Substitutions in a minibinder against a DUF3757 domain-containing protein

The target was a DUF3757 domain-containing protein from Enterobacterales, possibly a single domain of it. The site consisted of several strands and their neighboring loops, which a 94-residue minibinder met with its own strands and second helix.

Target sequence: MKKAFTFIAAAMLFSSNVHADQKEKDTEHCPQLDKITEVGTGVYRASGNNGEWIGTTQDALLKSNKIHSFNSASILQENSSSPMKFQNCSYNLGRGKQVQLRFTLNNSQDYTVKTVGKHWQKGPGPFGLTEYFCENTSPENCEFTIVK

Starting binder: VSEEDLRRAREMVEAFIRELASENVARFEVEVVQWGDNVLVKIEAWNPAGNRIPDWGSIDADTVVTPRGRVVLRRIVREILAAYESWVERLRRQ

The two are predicted to dock like this:
């Protein structure tokens, strides 16, 4: 009888992903529609890389609504030297209703952001702020990095 | 929404800050403005050392004028104050 030793190859796969995991871990984007789950009537959730997306409709709803489309993402900045604060990813529910998903960093840490990619536009915002907005594109193109 | 609606929303937010804030909030200021289909709330807070941070929240314009608007505004204030407490603690460790 011959004894065969099987070695677990899983250890050889971990070293090749270090840089990709670090970059992806620091980058977030608005969740794709098929990644958003209604976990209660009017309550929507999705996983992020370093936190969770959650949004609750503000109207009382008798029935669940499906998310029909992505609307936009929004970031606000007080002035050019101030941190940028992520606001939400907004989705259309139909009948003129929307839900805004907000990102909560793991352990509920405070955070600021920087935009990533070419899909962000800049314009005047409320309170005399600067708004960076991402619209007319797929939600995964509305990328940002978490700034510590 | 009307100017009166915005004033009432601001007063509710101020009342909730007075109810919910810790001693880490030495001073605060609130602004409320309509922005499209939303009403935006800006809260500026100062710690006892005089460090300032602003933060923002959003409520649907259709909701702010209803009784549910009070529940939503209270939640917004609670979330902003929780983030503020985290920021103050981070400053202390520096």
């Amino acid at each position: 009888m011959k004894k065969a030793f099987t070695f677990i190859a899983a250890a050889m796969l971990f070293s090749s992903n270090v840089h990709a995991d670090q970059k992806e871990k620091d980058t977030e984007h608005c969740p794709q529609l098929d990644k958003i789950t209604e976990v209660g009537t009017g309550v929507y959730r999705a996983s992020g890389n370093n936190g969770e997306w959650i949004g609750t409709t503000q109207d009382a709803l008798l029935k669940s609504n499906k998310i029909h489309s992505f609307n936009s993402a929004s970031i606000l900045q007080e002035n050019s030297s101030s941190p940028m604060k992520f606001q939400n990813c907004s989705y259309n529910l139909g009948r003129g209703k929307q839900v805004q998903l907000r990102f909560t960093l793991n352990n509920s840490q405070d955070y600021t952001v920087k935009t990533v990619g070419k899909h962000w536009q800049k314009g005047p915002g409320p309170f005399g702020l600067t708004e960076y907005f991402c619209e007319n594109t797929s939600p995964e193109n509305c990328e940002f990095t978490i700034v510590k | 929404v009307s100017e009166e609606d915005l004033r009432r929303a601001r007063e509710m937010v101020e009342a909730f800050i007075r109810e919910l804030a810790s001693e880490n909030v030495a001073r605060f200021e609130v602004e409320v403005v309509q922005w499209g289909d939303n009403v935006l709330v800006k809260i500026e807070a100062w710690n006892p050392a005089g460090n300032r941070i602003p933060d923002w929240g959003s409520i649907d314009a259709d909701t702010v004028v209803t009784p549910r608007g009070r529940v939503v505004l209270r939640r917004i204030v609670r979330e902003i104050l929780a983030a503020y407490e985290s920021w103050v603690e981070r400053l202390r460790r520096q």

All structures and outcomes here came from computational prediction, and none was tested experimentally. Every substitution was made in the binder, and each candidate was built from and compared with the current lead, initially the starting design.

1. With isoleucine in place of Arg52, in the third strand, predicted binding was weaker. The arginine had formed a salt bridge with target Glu78, whereas the uncharged isoleucine found no lasting partner and the binder shifted position. The charge pair probably helped hold the binder in place.

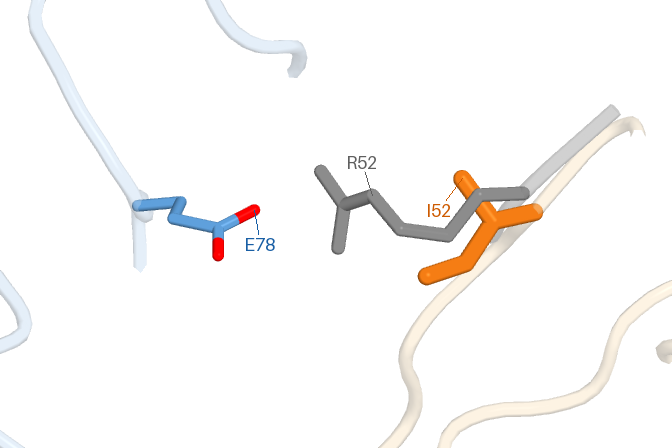
Isoleucine in place of binder Arg52 near target Glu78, with the old side chain gray, the new one orange and target residues blue. The close-ups each come from a single predicted structure, whose polar contacts are dashed; only those that persist from model to model count as bonds in the text.

2. Threonine in place of Val32 and tryptophan in place of Val33, both in the first strand, were predicted to impair binding. As before, position 32 grazed target Phe127 and position 33 lay against it. However, binder Trp35 lost target Pro124, and binder Arg90 lost its salt bridge with target Asp110. The bulky tryptophan may have disturbed the fit, though neither substitution was tried alone.

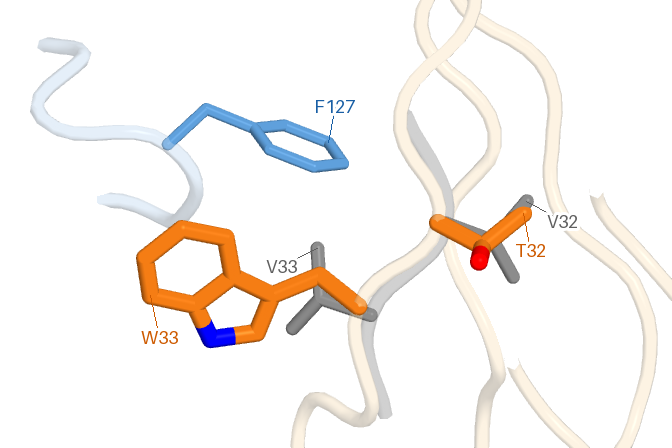
Threonine and tryptophan in place of binder Val32 and Val33, with target Phe127.

3. Serine in place of Arg68, in the second helix, left predicted binding essentially unchanged. The arginine's hydrogen bond to the backbone of target Gln58 gave way to a faint contact with target Ala60, while binder Pro54 gained a backbone hydrogen bond to target Lys85. The arginine's bond appeared dispensable or replaceable, and the current lead stayed.

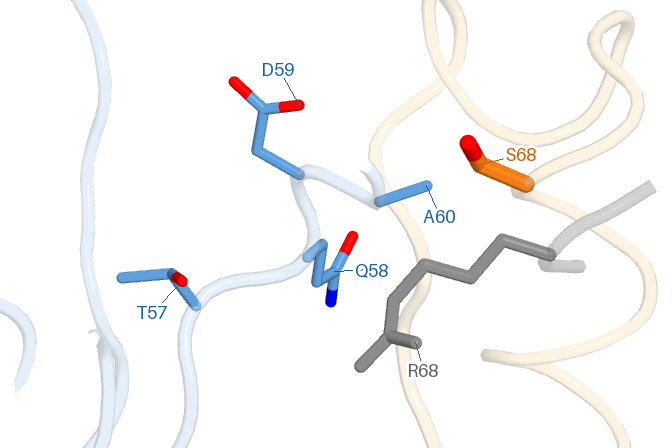
Serine in place of binder Arg68, with target Thr57, Gln58, Asp59 and Ala60.

4. With tyrosine in place of Ile53, in the third strand, predicted binding was much stronger. Isoleucine had made no consistent target contact, but tyrosine, longer and tipped with a hydroxyl, hydrogen-bonded to target Lys85. Binder Glu79 also gained a salt bridge with target Arg102, and binder Trp87 a backbone hydrogen bond to target Asp110, suggesting that the helix sat better too. This became the current lead.

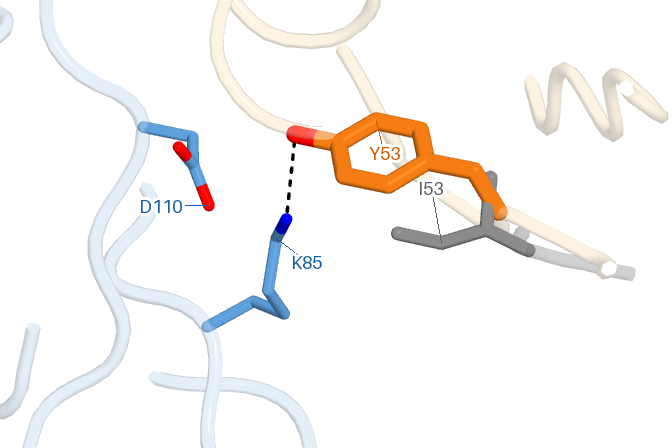
Tyrosine in place of binder Ile53, with target Lys85 and Asp110.

5. Isoleucine in place of Val33 and histidine in place of Arg52 sharply reduced predicted binding. Ile33 reached target Pro126 as well as Phe127, but histidine, shorter than arginine and mostly neutral, only brushed target Glu78. Binder Trp35 again lost target Pro124, and new backbone hydrogen bonds elsewhere did not compensate. The missing salt bridge echoed candidate 1, although either substitution could have contributed.

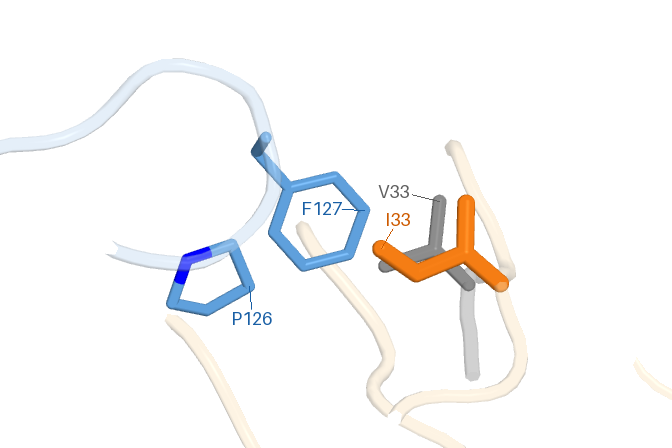
Isoleucine in place of binder Val33, with target Pro126 and Phe127.

6. For tyrosine in place of Trp35, in the first strand, predicted affinity was lower. Tryptophan had covered target Pro124, Gly125 and Pro126, while the smaller ring no longer reached Pro124. Prolines stack well against aromatic faces, and this stretch seemed to suit the broader one.

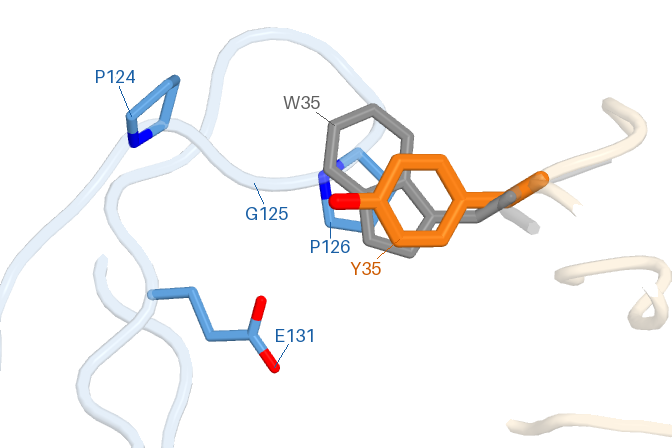
Tyrosine in place of binder Trp35, with target Pro124, Gly125, Pro126 and Glu131.

7. Glutamine in place of Asn38, in the second strand, and tyrosine in place of Trp56, in the third, were predicted to improve binding. The longer amide turned a glancing contact with target Gln100 into a hydrogen bond, and binder Ser58 bonded to Gln100 too. Tyr56 kept the tryptophan's contacts with target Leu76, Lys85, Phe127 and Leu129, exchanging Glu78 for Gln87. Their contributions could not be separated, and both entered the current lead.

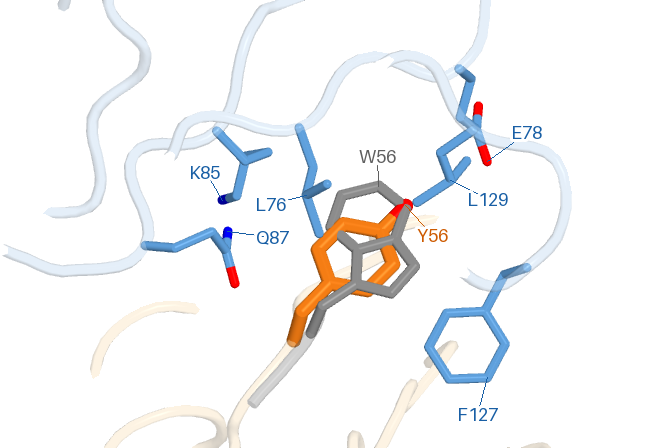
Tyrosine in place of binder Trp56, with target Leu76, Glu78, Lys85, Gln87, Phe127 and Leu129.

8. With tyrosine in place of Arg90, in the second helix, predicted binding was reduced. The salt bridge with target Asp110 disappeared, and the new ring made no stable target contact. Binder Tyr53 picked up a hydrogen bond to Asp110, apparently a poor replacement for a charged partner, while binder Glu79 lost its salt bridge with target Arg102.

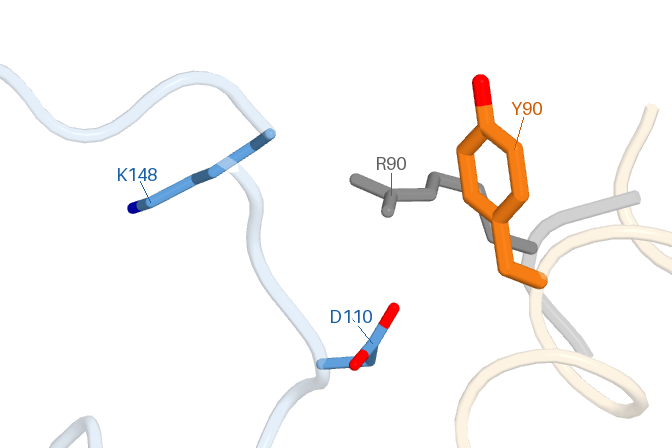
Tyrosine in place of binder Arg90, with target Asp110 and Lys148.

9. Alanine in place of Arg90 was predicted to impair binding. Its methyl group did not engage the target, and a hydrogen bond from binder Tyr53 to target Asp110 again failed to make up for the salt bridge. Since a small side chain suffered as a large one had, lost charge was a likelier cause than crowding.

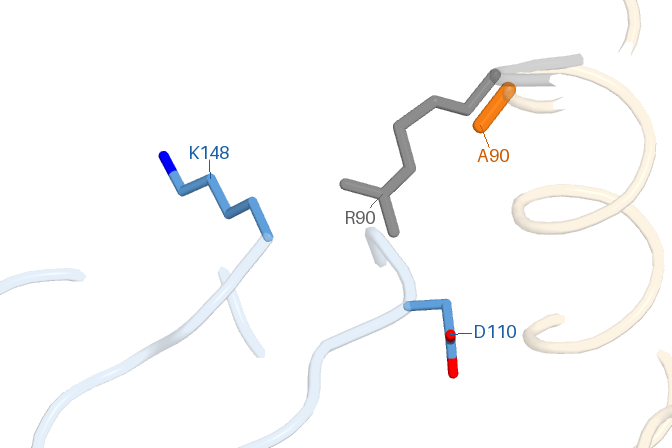
Alanine in place of binder Arg90, with target Asp110 and Lys148.

10. Leucine in place of Arg90 gave far lower predicted affinity. It rested against target Gln109 and Asp110, putting a nonpolar group beside a carboxylate that arginine had paired with. Binder Gln38 also lost its hydrogen bond to target Gln100. These changes may explain why the penalty exceeded alanine's, despite a new salt bridge between binder Asp55 and target Arg102.

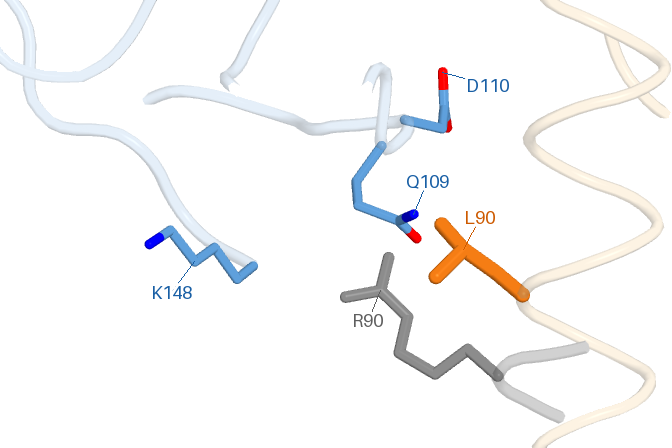
Leucine in place of binder Arg90, with target Gln109, Asp110 and Lys148.

11. With glutamate in place of both Gln38 and Lys42, in the second strand, predicted binding was weaker. Glu38 kept the hydrogen bond to target Gln100, and Glu42 still touched target Phe127. But the lysine's salt bridge with target Glu78 became a meeting of negative charges. Repulsion was the plausible cause, although it was not tested separately.

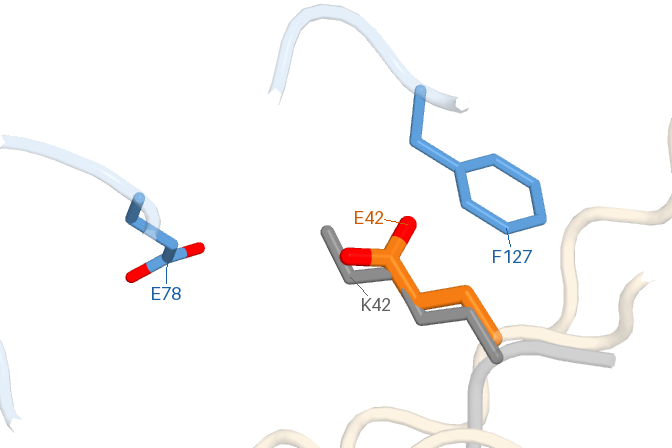
Glutamate in place of binder Lys42, with target Glu78 and Phe127.

12. Leucine in place of Glu31, in the first strand, and isoleucine in place of Tyr56 lowered predicted affinity. Position 31 stayed against target Phe127. Ile56 also kept Phe127 but gave up target Leu76, Lys85, Gln87 and Leu129. Of the two substitutions, the loss of the ring looked more damaging, as a short branched chain could not span that surface.

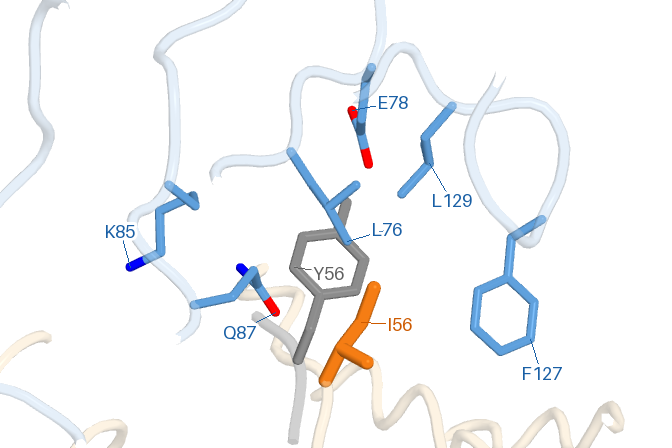
Isoleucine in place of binder Tyr56, with target Leu76, Glu78, Lys85, Gln87, Phe127 and Leu129.

13. For tryptophan in place of Tyr56 and asparagine in place of Ser58, both in the third strand, predicted binding was reduced. Tryptophan regained target Glu78 and lost Gln87. Asparagine only skimmed target Gln58, Asn88, Gln100 and Arg102, without the serine's hydrogen bond to Gln100. Either the larger ring or the missing bond could have been responsible.

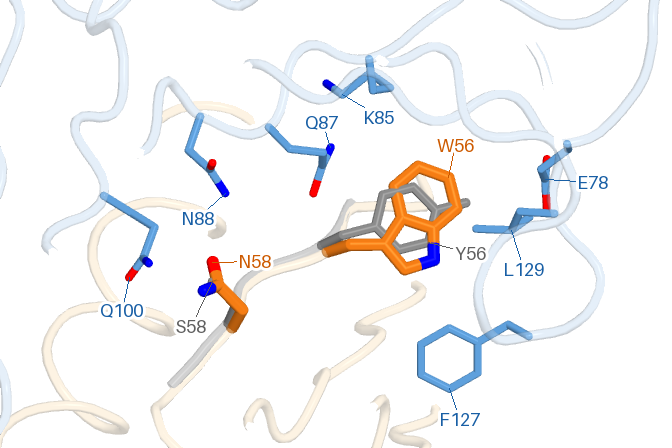
Tryptophan and asparagine in place of binder Tyr56 and Ser58, with target Glu78, Lys85, Gln87, Asn88, Gln100, Phe127 and Leu129.

14. Valine in place of Leu40, in the second strand, was predicted to improve binding. Both side chains lay against target Pro126 and Phe127, so the local contacts did not explain the gain. The smaller residue may have let the binder settle differently: its Ser58 gained a hydrogen bond to target Asn88, its Arg68 leaned on target Thr57 and Leu62, and its Glu44 no longer crowded the like charge of target Glu78. Valine joined the current lead.

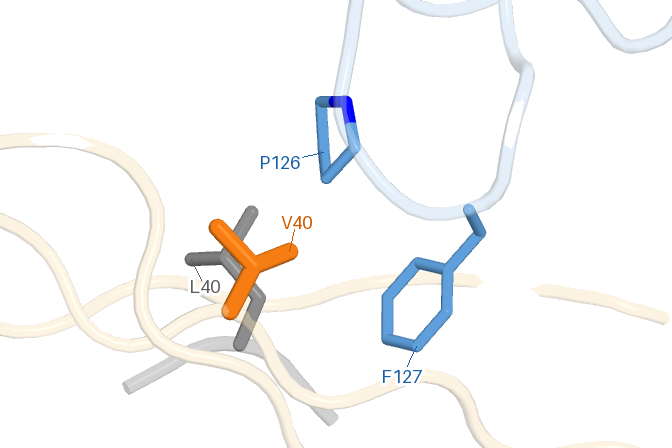
Valine in place of binder Leu40, with target Pro126 and Phe127.

15. With arginine in place of Trp35 and methionine in place of Ser58, predicted affinity was lower. Arg35 traded the ring's contact with target Pro124 for a hydrogen bond to its backbone and added a salt bridge with target Glu131. Met58 touched target Gln87 but lacked the serine's hydrogen bonds to target Asn88 and Gln100, and binder Gln38 lost Gln100 too. The new polar contacts apparently did not offset these combined losses.

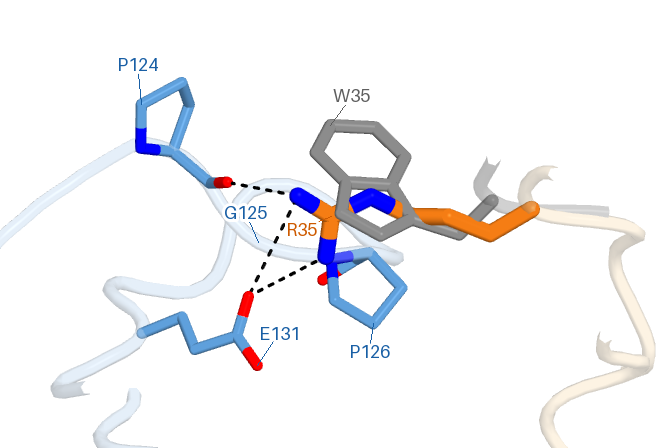
Arginine in place of binder Trp35, with target Pro124, Gly125, Pro126 and Glu131.

16. Methionine in place of Arg75, in the second helix, made no appreciable difference to predicted binding. A hydrogen bond to target Thr56 became a nonpolar contact with the same residue. Threonine offers both a hydroxyl and a methyl group, which may explain the tolerance. The current lead was retained.

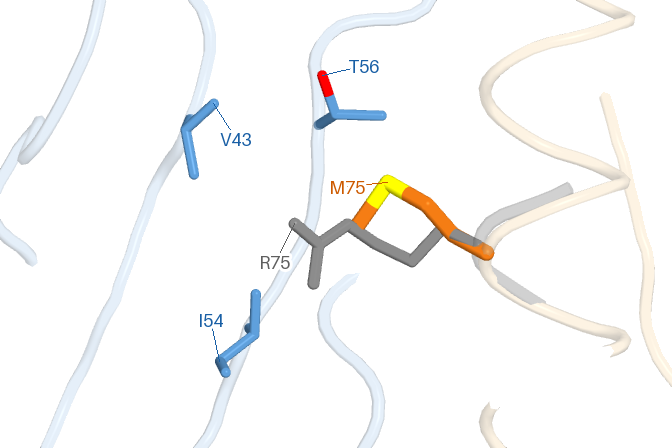
Methionine in place of binder Arg75, with target Val43, Ile54 and Thr56.

Candidate 14 was the best overall, carrying Gln38, Val40, Tyr53 and Tyr56. Its interface was modelled with confidence, and its predicted binding was much stronger than the starting design's.

Final binder: VSEEDLRRAREMVEAFIRELASENVARFEVEVVQWGDQVVVKIEAWNPAGNRYPDYGSIDADTVVTPRGRVVLRRIVREILAAYESWVERLRRQ

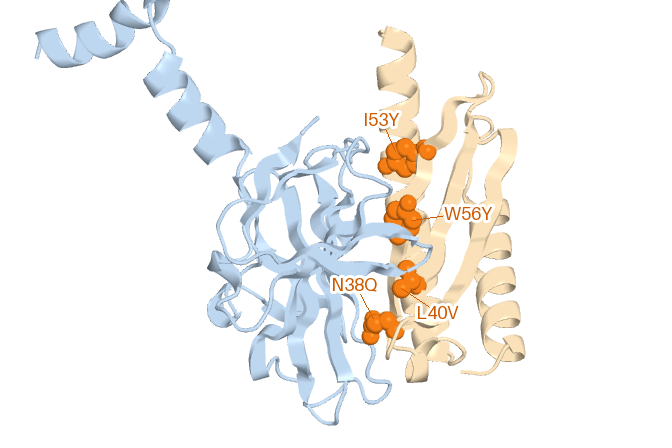
The final complex, with the target pale blue, the binder pale orange and side chains that differ from the start as orange spheres.

Against the target's stretch from Pro124 to Phe127, the predictions favored a broad tryptophan ring at binder position 35 and compact valines at 33 and 40, although 33 was never varied alone. Across the target's strands, they favored tyrosine at binder position 53, bonding to target Lys85, which gave the largest single gain. Less certainly, because the substitutions came in pairs, they favored tyrosine at 56 over target Leu76, Gln87 and Leu129, with glutamine at 38 and serine at 58 hydrogen-bonding to target Gln100.

The predictions also favored arginines at binder positions 52 and 90, opposite target Glu78 and Asp110, while positions 68 and 75 each tolerated a replacement. The changes to avoid were removing either charge pair or shrinking the ring at 35 and, probably, placing an acid near target Glu78, giving up the ring at 56 or enlarging the side chain at 33 or 58.